The target is a bacterial polyhydroxyalkanoic acid system protein.

Target sequence: MPSVNVVVDHSLNRDDAKERIKKLFDKLKEDFQDKISDVNEIWNENHSDFSFKIMGLLMKGRLSVSSSDVRLDGQIPFTALPFKKLIENTIRKEAINLLSE

Starting antibody Fv, with heavy chain (HC) and light chain (LC) each numbered sequentially: VH: EVQLLESGGGLVQPGGSLRLSCAASGFTFSDFTMNWVRQAPGKGLEWVSSISQSGDKIYYADSVKGRFTISRDNSKNTLYLQMNSLRAEDTAVYYCAGDNNKYIISVWGQGTTVTVSS VL: DIQMTQSPSSLSASVGDRVTITCRSSQRVLEFLNWYQQKPGKAPKLLIFVADALASGVPSRFRGSGSETDFTLTISGLQPEDSATYYCQQIMKYPWTFGGGTKVEIK

Structure prediction before any mutation:
């Protein structure tokens, strides 16, 4: 399965970064409006297992928070490969905004 | 082969009505989001209306709201546009178009011409 | 409504040239922008969707780029069959609006 990978550096402590990045999917829903649906996320300490549909295409993966960065590693079906850059760029932009505020 | 074929265009006086049809073949019509897009003579493209696969979500351009009605009959593989209270500015080639992804318009018909003139 | 401004409205170029067409939106559309080609007397043909994804069967000399409000369609190595009018379309929110078109002619 094709992958989606986003890494964003931060200068916060881990707990502060975690609290900010917990808003990621709310921000994606706000920006994408009806283009994102079926959001599920389960937090376990410093990572979240997530799934959602973007433009009707299922994506799932893990969001991990460390002391120096936030990492999102996901998988998309082959039919979503043309959308890989769109997905990565939008996630990266929102993560940067959340972590630099 | 994948085809969309529009019909029902013609000459009509202002204030009149026309009903356009679009026959689909060569694909599963009920999987497609469908659109009407028009093009006035010598002008660019204008989106008119969209309808979801099941028909439960419908959108119109402001210029046609209250006058045009999009509908579909998935059992007949047919898309419709009922046009009422026609105006000269509705004169255009009307294209039926769609895709199974609502954000893409990849399949287009040949168009049918509507002329509104007295 | 989101207005889409294309430039230039027309251009003339030689076979083999690099041609650049721009499209600017009045509001953010992220990457939700499509490009179409239309030859005289024919229906539009999808070239590019979501800013930079090539539609099936479209030659690699066509490239889309841009994000947010500023988008570019580039034809590298213009061919005689590329003589057409090109339209951008935003798909961020209804009503889905098109640019005014760019007519490309071969010298």
């Amino acid at each position: 399965m094709p992958s989606v990978n986003v890494v964003v550096d931060h200068s916060l402590n881990r707990d502060d970064a975690k609290e900010r990045i917990k808003k990621l999917f709310d921000k994606l829903k706000e920006d994408f409006q009806d283009k994102i649906s079926d959001v599920n996320e389960i937090w376990n300490e410093n990572h979240s297992d997530f799934s959602f549909k973007i433009m009707g295409l299922l994506m799932k993966g893990r969001l991990s928070v460390s002391s120096s960065d936030v990492r999102l590693d996901g998988q998309i079906p082959f039919t979503a490969l043309p959308f890989k850059k769109l997905i990565e760029n939008t996630i990266r932009k929102e993560a940067i905004n959340l972590l630099s505020e | 082969e994948v085809q969309l074929l529009e019909s029902g265009g013609g000459l009509v006086q202002p204030g009149g009505s026309l009903r356009l049809s679009c026959a689909a073949s060569g694909f599963t019509f009920s999987d497609f989001t469908m659109n009407w897009v028009r093009q006035a003579p010598g002008k660019g493209l204008e989106w008119v209306s969209s309808i979801s696969q099941s028909g439960d979500k419908i959108y119109y351009a402001d210029s046609v709201k209250g006058r045009f009605t999009i509908s579909r009959d998935n059992s007949k593989n047919t898309l419709y546009l009922q046009m009422n209270s026609l105006r000269a500015e509705d004169t255009a080639v009307y294209y039926c178009a769609g895709d199974n992804n609502k954000y893409i318009i990849s399949v287009w018909g040949q168009g049918t011409t509507v002329t509104v003139s007295s | 409504d989101i207005q889409m401004t294309q430039s230039p409205s027309s251009l003339s170029a030689s076979v083999g040239d690099r041609v650049t067409i721009t499209c600017r939106s009045s509001q953010r559309v992220l990457e939700f922008l499509n490009w179409y080609q239309q030859k005289p007397g024919k229906a539009p043909k999808l070239l590019i969707f979501v800013a930079d994804a090539l539609a099936s069967g479209v030659p690699s000399r066509f490239r889309g780029s841009g994000s947010e409000t500023d988008f570019t369609l580039t034809i590298s190595g213009l061919q005689p069959e590329d003589s057409a009018t090109y339209y951008c379309q935003q798909i961020m929110k209804y009503p889905w609006t098109f640019g005014g078109g760019t007519k490309v002619e071969i010298k």

All structures and changes in binding described here are computed predictions, not measurements.

## Trial 1: LC R28K

LC R28, in CDR-L1, sits near the like charge of target K93. With a lysine in its place, the complex is predicted to form less readily. The variant cannot be placed reliably on the target. Lysine keeps the positive charge, so it probably does nothing to ease any repulsion, though that does not explain the decline.

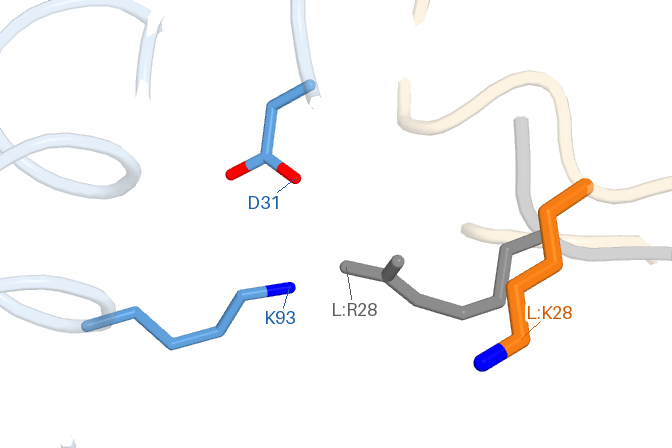
LC R28K near target D31 and K93, with the old side chain gray, the new one orange and target residues blue. These views use one predicted model apiece and draw its polar contacts as dashes; the discussion ignores those that don't recur across predictions.

## Trial 2: HC N101G and Y103H

In CDR-H3, HC N101 grazes target M55 and F83, while HC Y103 packs against target K35 and M55. The predicted effect of the two edits on binding is a large improvement, and this variant becomes the parent, the best design so far on which later edits are made.

HC G101 brushes target M55 and G56, and HC H103 rests on M55. HC K102 now reaches target F83 and LC E31 reaches target K85, while LC E68 loses its salt bridge to target K93. Smaller residues may let the loop settle closer, but neither edit can be credited alone.

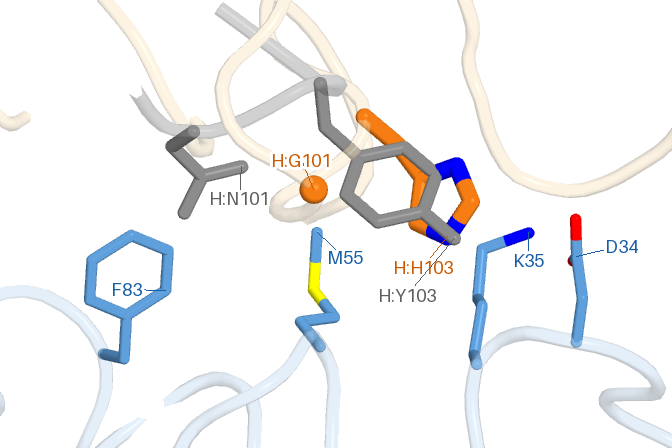
HC Y103H and N101G with target D34, K35, M55 and F83.

## Trial 3: HC H103N

HC H103 lies against target M55. Carrying asparagine here, the antibody is predicted to be a weaker binder than the parent, which is kept. The contact with M55 survives, but a small amide probably covers methionine less well than a flat ring does.

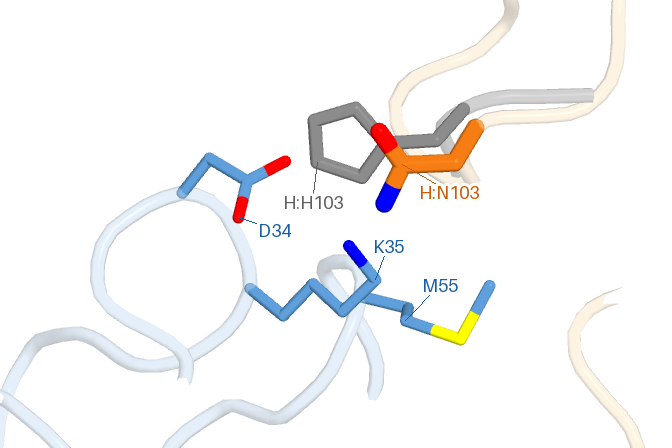
HC H103N beside target D34, K35 and M55.

## Trial 4: LC F32Y

LC F32, in CDR-L1, nestles among target F32, K35, M55 and L86. With tyrosine, the modelled antibody holds the target more firmly, and the edit is carried forward.

The ring keeps these contacts and adds a hydrogen bond to target T90, while LC M92 gains contact with target K93. Tyrosine seems to suit a largely hydrophobic site with a polar partner for its hydroxyl at the rim.

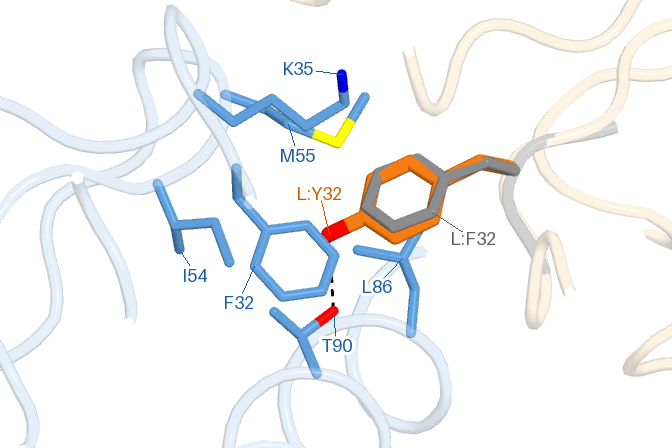
LC F32Y among target F32, K35, I54, M55, L86 and T90.

## Trial 5: LC Y32F and A53S

LC Y32 fills that site and bonds to target T90, and LC A53, in CDR-L2, only skims target P82. If both are edited, the complex is expected to form far less readily, so the parent stands.

Phenylalanine keeps the packing, but the T90 bond goes, as does the contact of LC M92 with target K93. A new hydrogen bond from HC H103 to target D34 does not compensate. The missing hydroxyl probably matters, and LC S53, still skimming P82, may add to the cost.

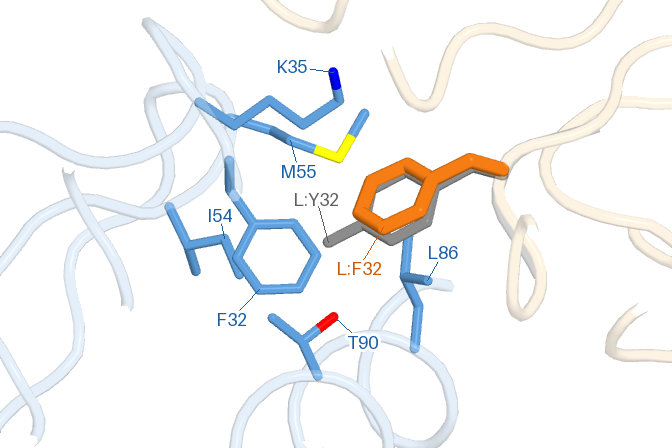
LC Y32F with target F32, K35, I54, M55, L86 and T90.

## Trial 6: LC Y32S

LC Y32 offers both a ring to target F32, K35, M55 and L86 and a hydroxyl to target T90. The computed effect of serine is a large reduction in binding, and no dependable pose emerges. Serine has a hydroxyl too, but is probably too short to reach T90 or fill the space the ring leaves.

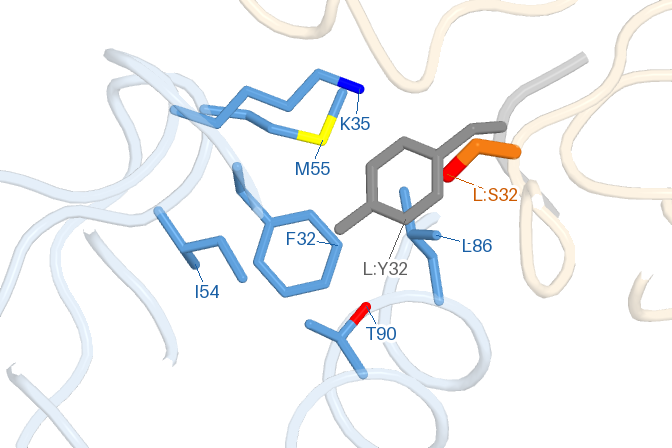
LC Y32S amid target F32, K35, I54, M55, L86 and T90.

## Trial 7: LC E31Q, M92W and Y94D

LC E31 lies along target helix residues K85, L86 and N89, hydrogen bonding to N89. In CDR-L3, LC M92 touches target F32 and K93 and bonds through its backbone to target K35, while LC Y94 leans on target D34. With these edits, the antibody is predicted to be a much weaker binder than the parent.

Its position on the target is uncertain. Removing a negative charge near K85, adding bulk at LC 92 and placing an acid beside D34 could each contribute.

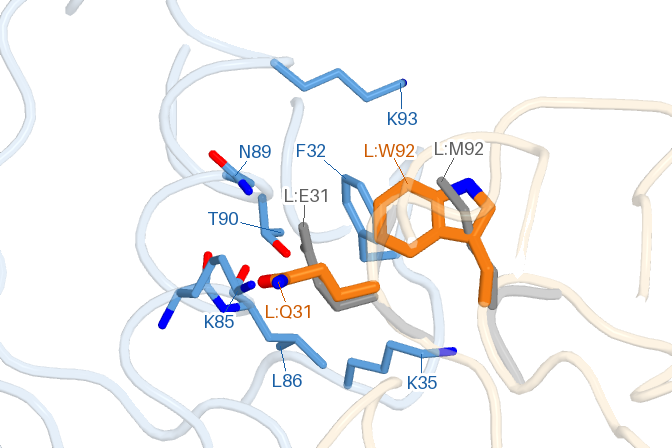
LC E31Q and M92W, laid onto the parent's pose, with target F32, K35, K85, L86, N89, T90 and K93.

## Trial 8: LC I91L

LC I91, in CDR-L3, makes a backbone hydrogen bond to target K35. With leucine, the antibody is predicted to grip the target far less firmly.

The backbone bond persists. LC L30 gains contact with target T90, and LC D52 loses a salt bridge to target K85. These shifts do not readily explain so large a drop; perhaps isoleucine's branching helps shape the loop.

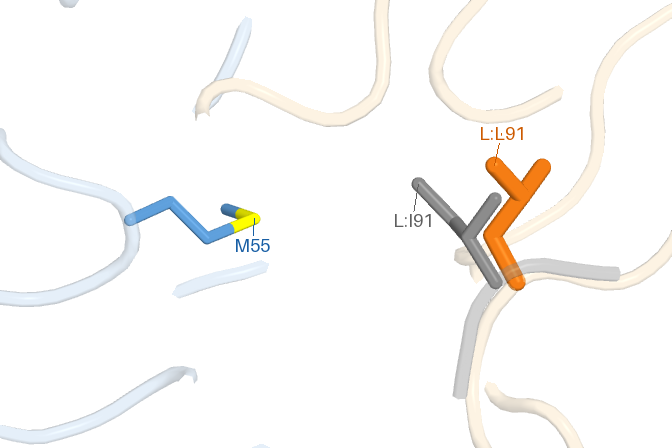
LC I91L next to target M55.

## Trial 9: LC Y32G, F49N and D52W

LC Y32 occupies the site beside target M55 and L86, framework residue LC F49 packs against target P82 and F83, and LC D52 pairs with target K85. After these edits, the complex is expected to form much less readily.

No trustworthy pose is found. Two aromatic rings and a salt-bridging acid disappear together. Given the serine result, losing the LC 32 ring could be enough, so little can be said of the other edits.

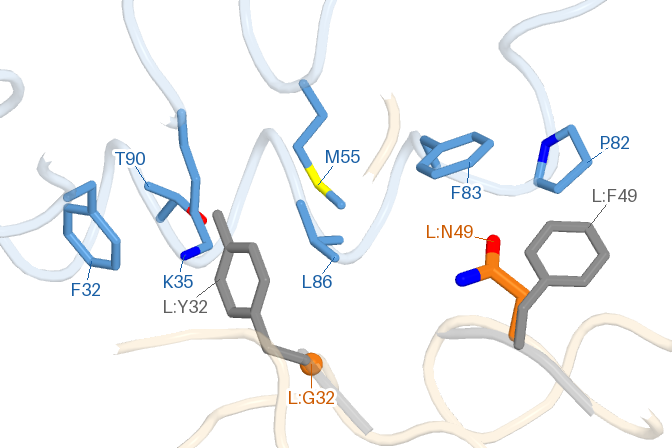
LC Y32G and F49N, laid onto the parent's pose, with target F32, K35, M55, P82, F83, L86 and T90.

## Trial 10: HC K102P, LC L30Y and Y32L

HC K102 rests on target L57 and F83, LC L30 touches target K93, and LC Y32 bonds to target T90 from its hydrophobic site. Judged against the parent, the predicted effect is a large reduction in binding.

HC P102 contacts target M55 and F83, and LC Y30 contacts target F32 and T90. LC L32 keeps tyrosine's packing partners but cannot bond to T90. At target K93, the LC E68 salt bridge returns and the LC M92 contact is lost. The missing T90 bond is one plausible cause, and proline may also constrain CDR-H3.

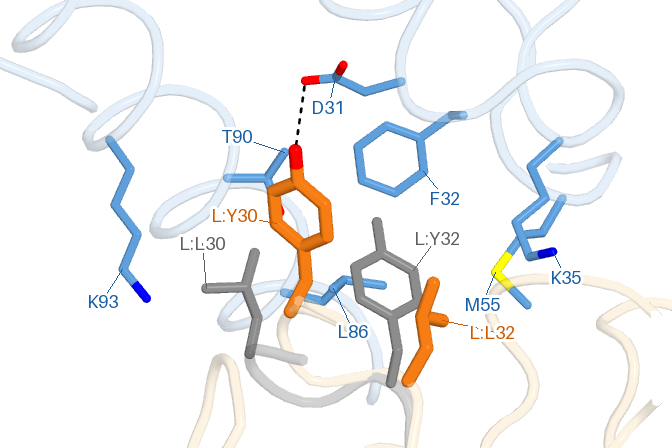
LC Y32L and L30Y with target D31, F32, K35, M55, L86, T90 and K93.

## Trial 11: LC Y94H

LC Y94 packs against target D34. Carrying histidine, the antibody is a weaker predicted binder than the parent. The smaller ring hardly reaches D34, and contacts of HC H103 with target K35 and LC M92 with target K93 are lost. Tyrosine's length probably helps it meet this target loop.

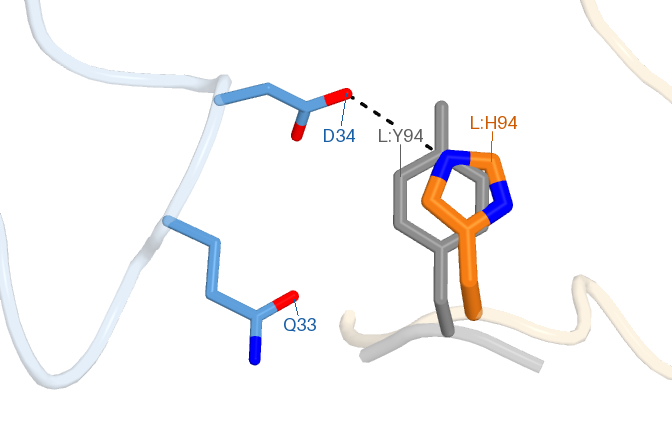
LC Y94H near target Q33 and D34.

## Trial 12: LC E31T and Y94V

LC E31 contacts target K85, L86 and N89, and LC Y94 contacts target D34. With both edits, the modelled hold on the target is far less firm, and the pose is unresolved. The short, branched replacements may fall short of their partners, though their separate costs are unknown.

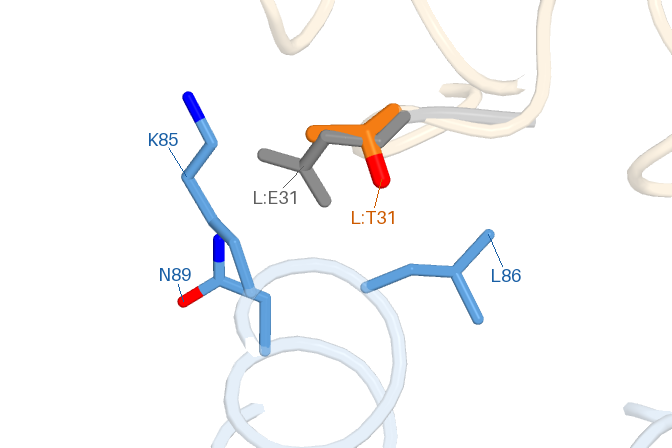
LC E31T, laid onto the parent's pose, with target K85, L86 and N89.

## Trial 13: HC H103Y and LC M92Q

In the parent, HC H103 touches target K35 and M55, and LC M92 touches target F32 and K93 while its backbone bonds to K35. If both change, the complex is predicted to form less readily.

HC Y103 keeps histidine's partners, adds packing on target D34 and bonds to its backbone. LC Q92 retains F32 and the K35 bond but loses K93. Extra contacts evidently do not guarantee a gain. Polar glutamine may suit F32 poorly, or tyrosine may fit less well than histidine.

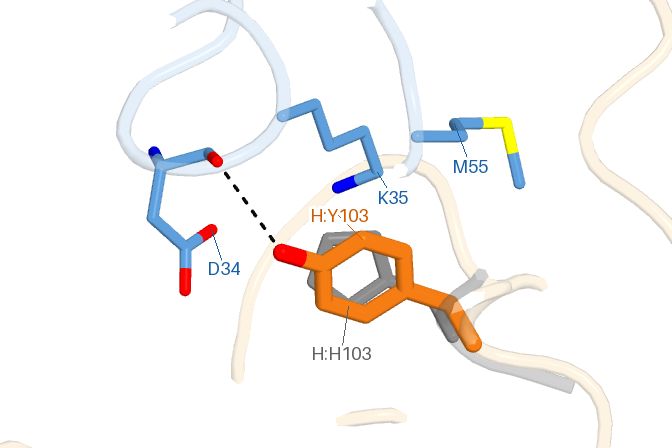
HC H103Y beside target D34, K35 and M55.

## Trial 14: HC G101S and LC Y32D

HC G101 lightly touches target M55 and G56, and LC Y32 sits among target F32, K35, M55 and L86. The computed effect of the pair is a large reduction in binding, with no reliable pose. Aspartate likely puts a charge into mostly nonpolar surroundings without filling them, which obscures any effect of the serine.

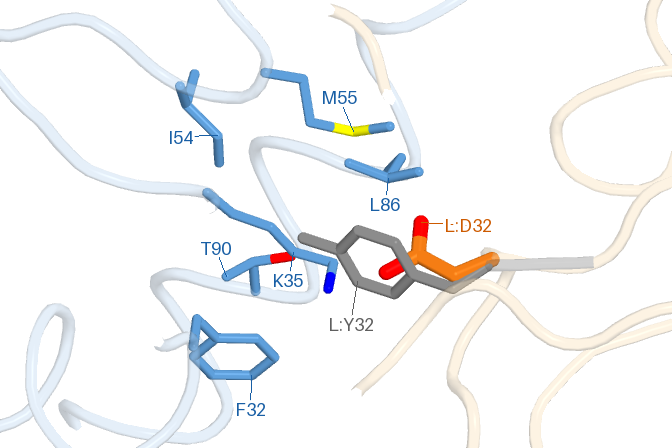
LC Y32D, laid onto the parent's pose, with target F32, K35, I54, M55, L86 and T90.

## Trial 15: LC D52S, A55Q and M92Y

In CDR-L2, LC D52 forms a salt bridge with target K85, and LC A55 has no stable target contact. LC M92 touches target F32 and K93 and bonds to target K35. Carrying these edits, the antibody is predicted to be a stronger binder, and it becomes the parent.

Neither LC S52 nor LC Q55 contacts the target consistently, so the salt bridge appears dispensable. LC Y92 keeps F32 and the backbone bond to K35, but not K93. Its ring may pack well against F32, although the gain belongs to the edits together.

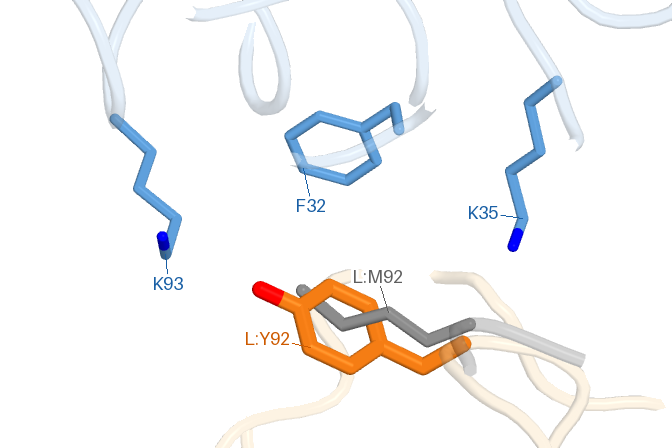
LC M92Y with target F32, K35 and K93.

## Trial 16: LC F49L and Y92L

LC F49 now rests on target F83, and LC Y92 on target F32 with its backbone bonded to target K35. With leucine at both positions, the antibody is predicted to hold the target about as firmly, and the parent is retained.

The leucines preserve these contacts, while HC I104 gains target M55 and LC Y94 hydrogen bonds to target D34. Hydrophobic bulk may suffice at both positions without a ring, unless the edits offset each other.

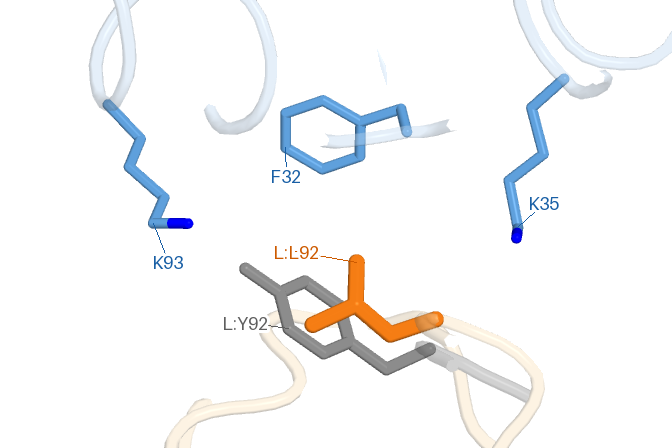
LC Y92L with target F32, K35 and K93.

## Trial 17: HC H103R

In the current parent, HC H103 packs against target D34 and K35 and bonds to the D34 backbone. With arginine, the complex is expected to form far less readily, and its geometry is uncertain. Although arginine might pair with D34, its long, positive side chain probably fits badly next to K35.

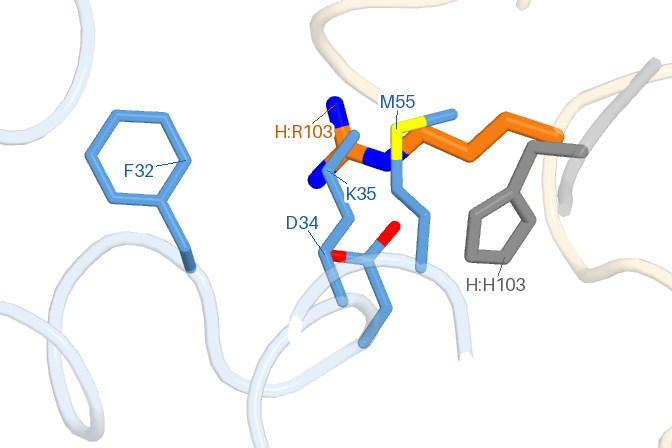
HC H103R, laid onto the parent's pose, with target F32, D34, K35 and M55.

## Trial 18: LC Y32N and Y94R

LC Y32 still packs in its site and bonds to target T90, and LC Y94 lies against target D34. The predicted effect of these edits is a large reduction in binding, without a credible pose. Asparagine probably leaves the site underfilled, as serine seems to, and any attraction between arginine and D34 does not make up for it.

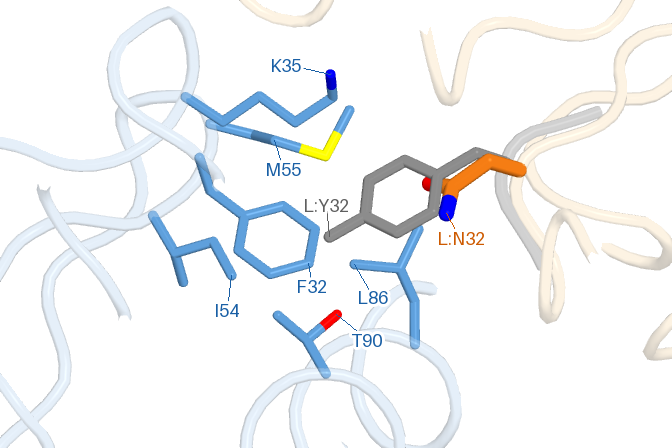
LC Y32N, laid onto the parent's pose, with target F32, K35, I54, M55, L86 and T90.

## The resulting design

The best design is that of trial 15, carrying HC N101G and Y103H with LC F32Y, D52S, A55Q and M92Y. It is predicted to bind far better than the starting antibody, with a confidently modelled interface.

Final sequence: VH: EVQLLESGGGLVQPGGSLRLSCAASGFTFSDFTMNWVRQAPGKGLEWVSSISQSGDKIYYADSVKGRFTISRDNSKNTLYLQMNSLRAEDTAVYYCAGDNGKHIISVWGQGTTVTVSS VL: DIQMTQSPSSLSASVGDRVTITCRSSQRVLEYLNWYQQKPGKAPKLLIFVASALQSGVPSRFRGSGSETDFTLTISGLQPEDSATYYCQQIYKYPWTFGGGTKVEIK

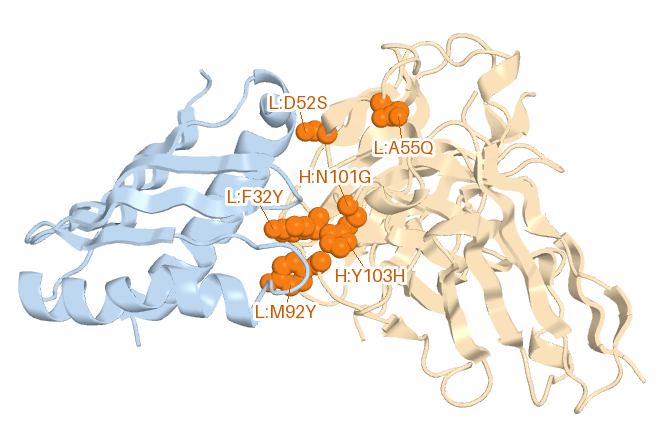
The final complex, with the target pale blue, the binder pale orange and side chains that differ from the start as orange spheres.

## What the target wants

The predictions most clearly favor tyrosine at LC 32, with its ring among target F32, K35, M55 and L86 and its hydroxyl at T90. Phenylalanine does less well, and every variant with a nonaromatic residue there fares much worse, though only serine is tried alone.

At the target's D34–K35 loop, they favor histidine at HC 103 over asparagine or arginine, and tyrosine at LC 94 over histidine. Glycine at HC 101 accompanies that HC histidine in the large gain. LC 91 and 92 supply backbone bonds to K35: isoleucine is preferred to leucine at 91, while 92 appears to accept tyrosine, methionine or leucine against target F32.

Along the target's helical surface, the favored design has hydrophobic LC F49, LC V50 and HC I104 against F83, and LC E31 beside K85 and bonded to N89. The case for that glutamate rests only on combined edits. The salt bridges from LC 52 and LC 68 appear expendable. The changes to avoid are shrinking LC 32, putting arginine beside target K35, and assuming that a conservative swap such as LC I91L or R28K is harmless.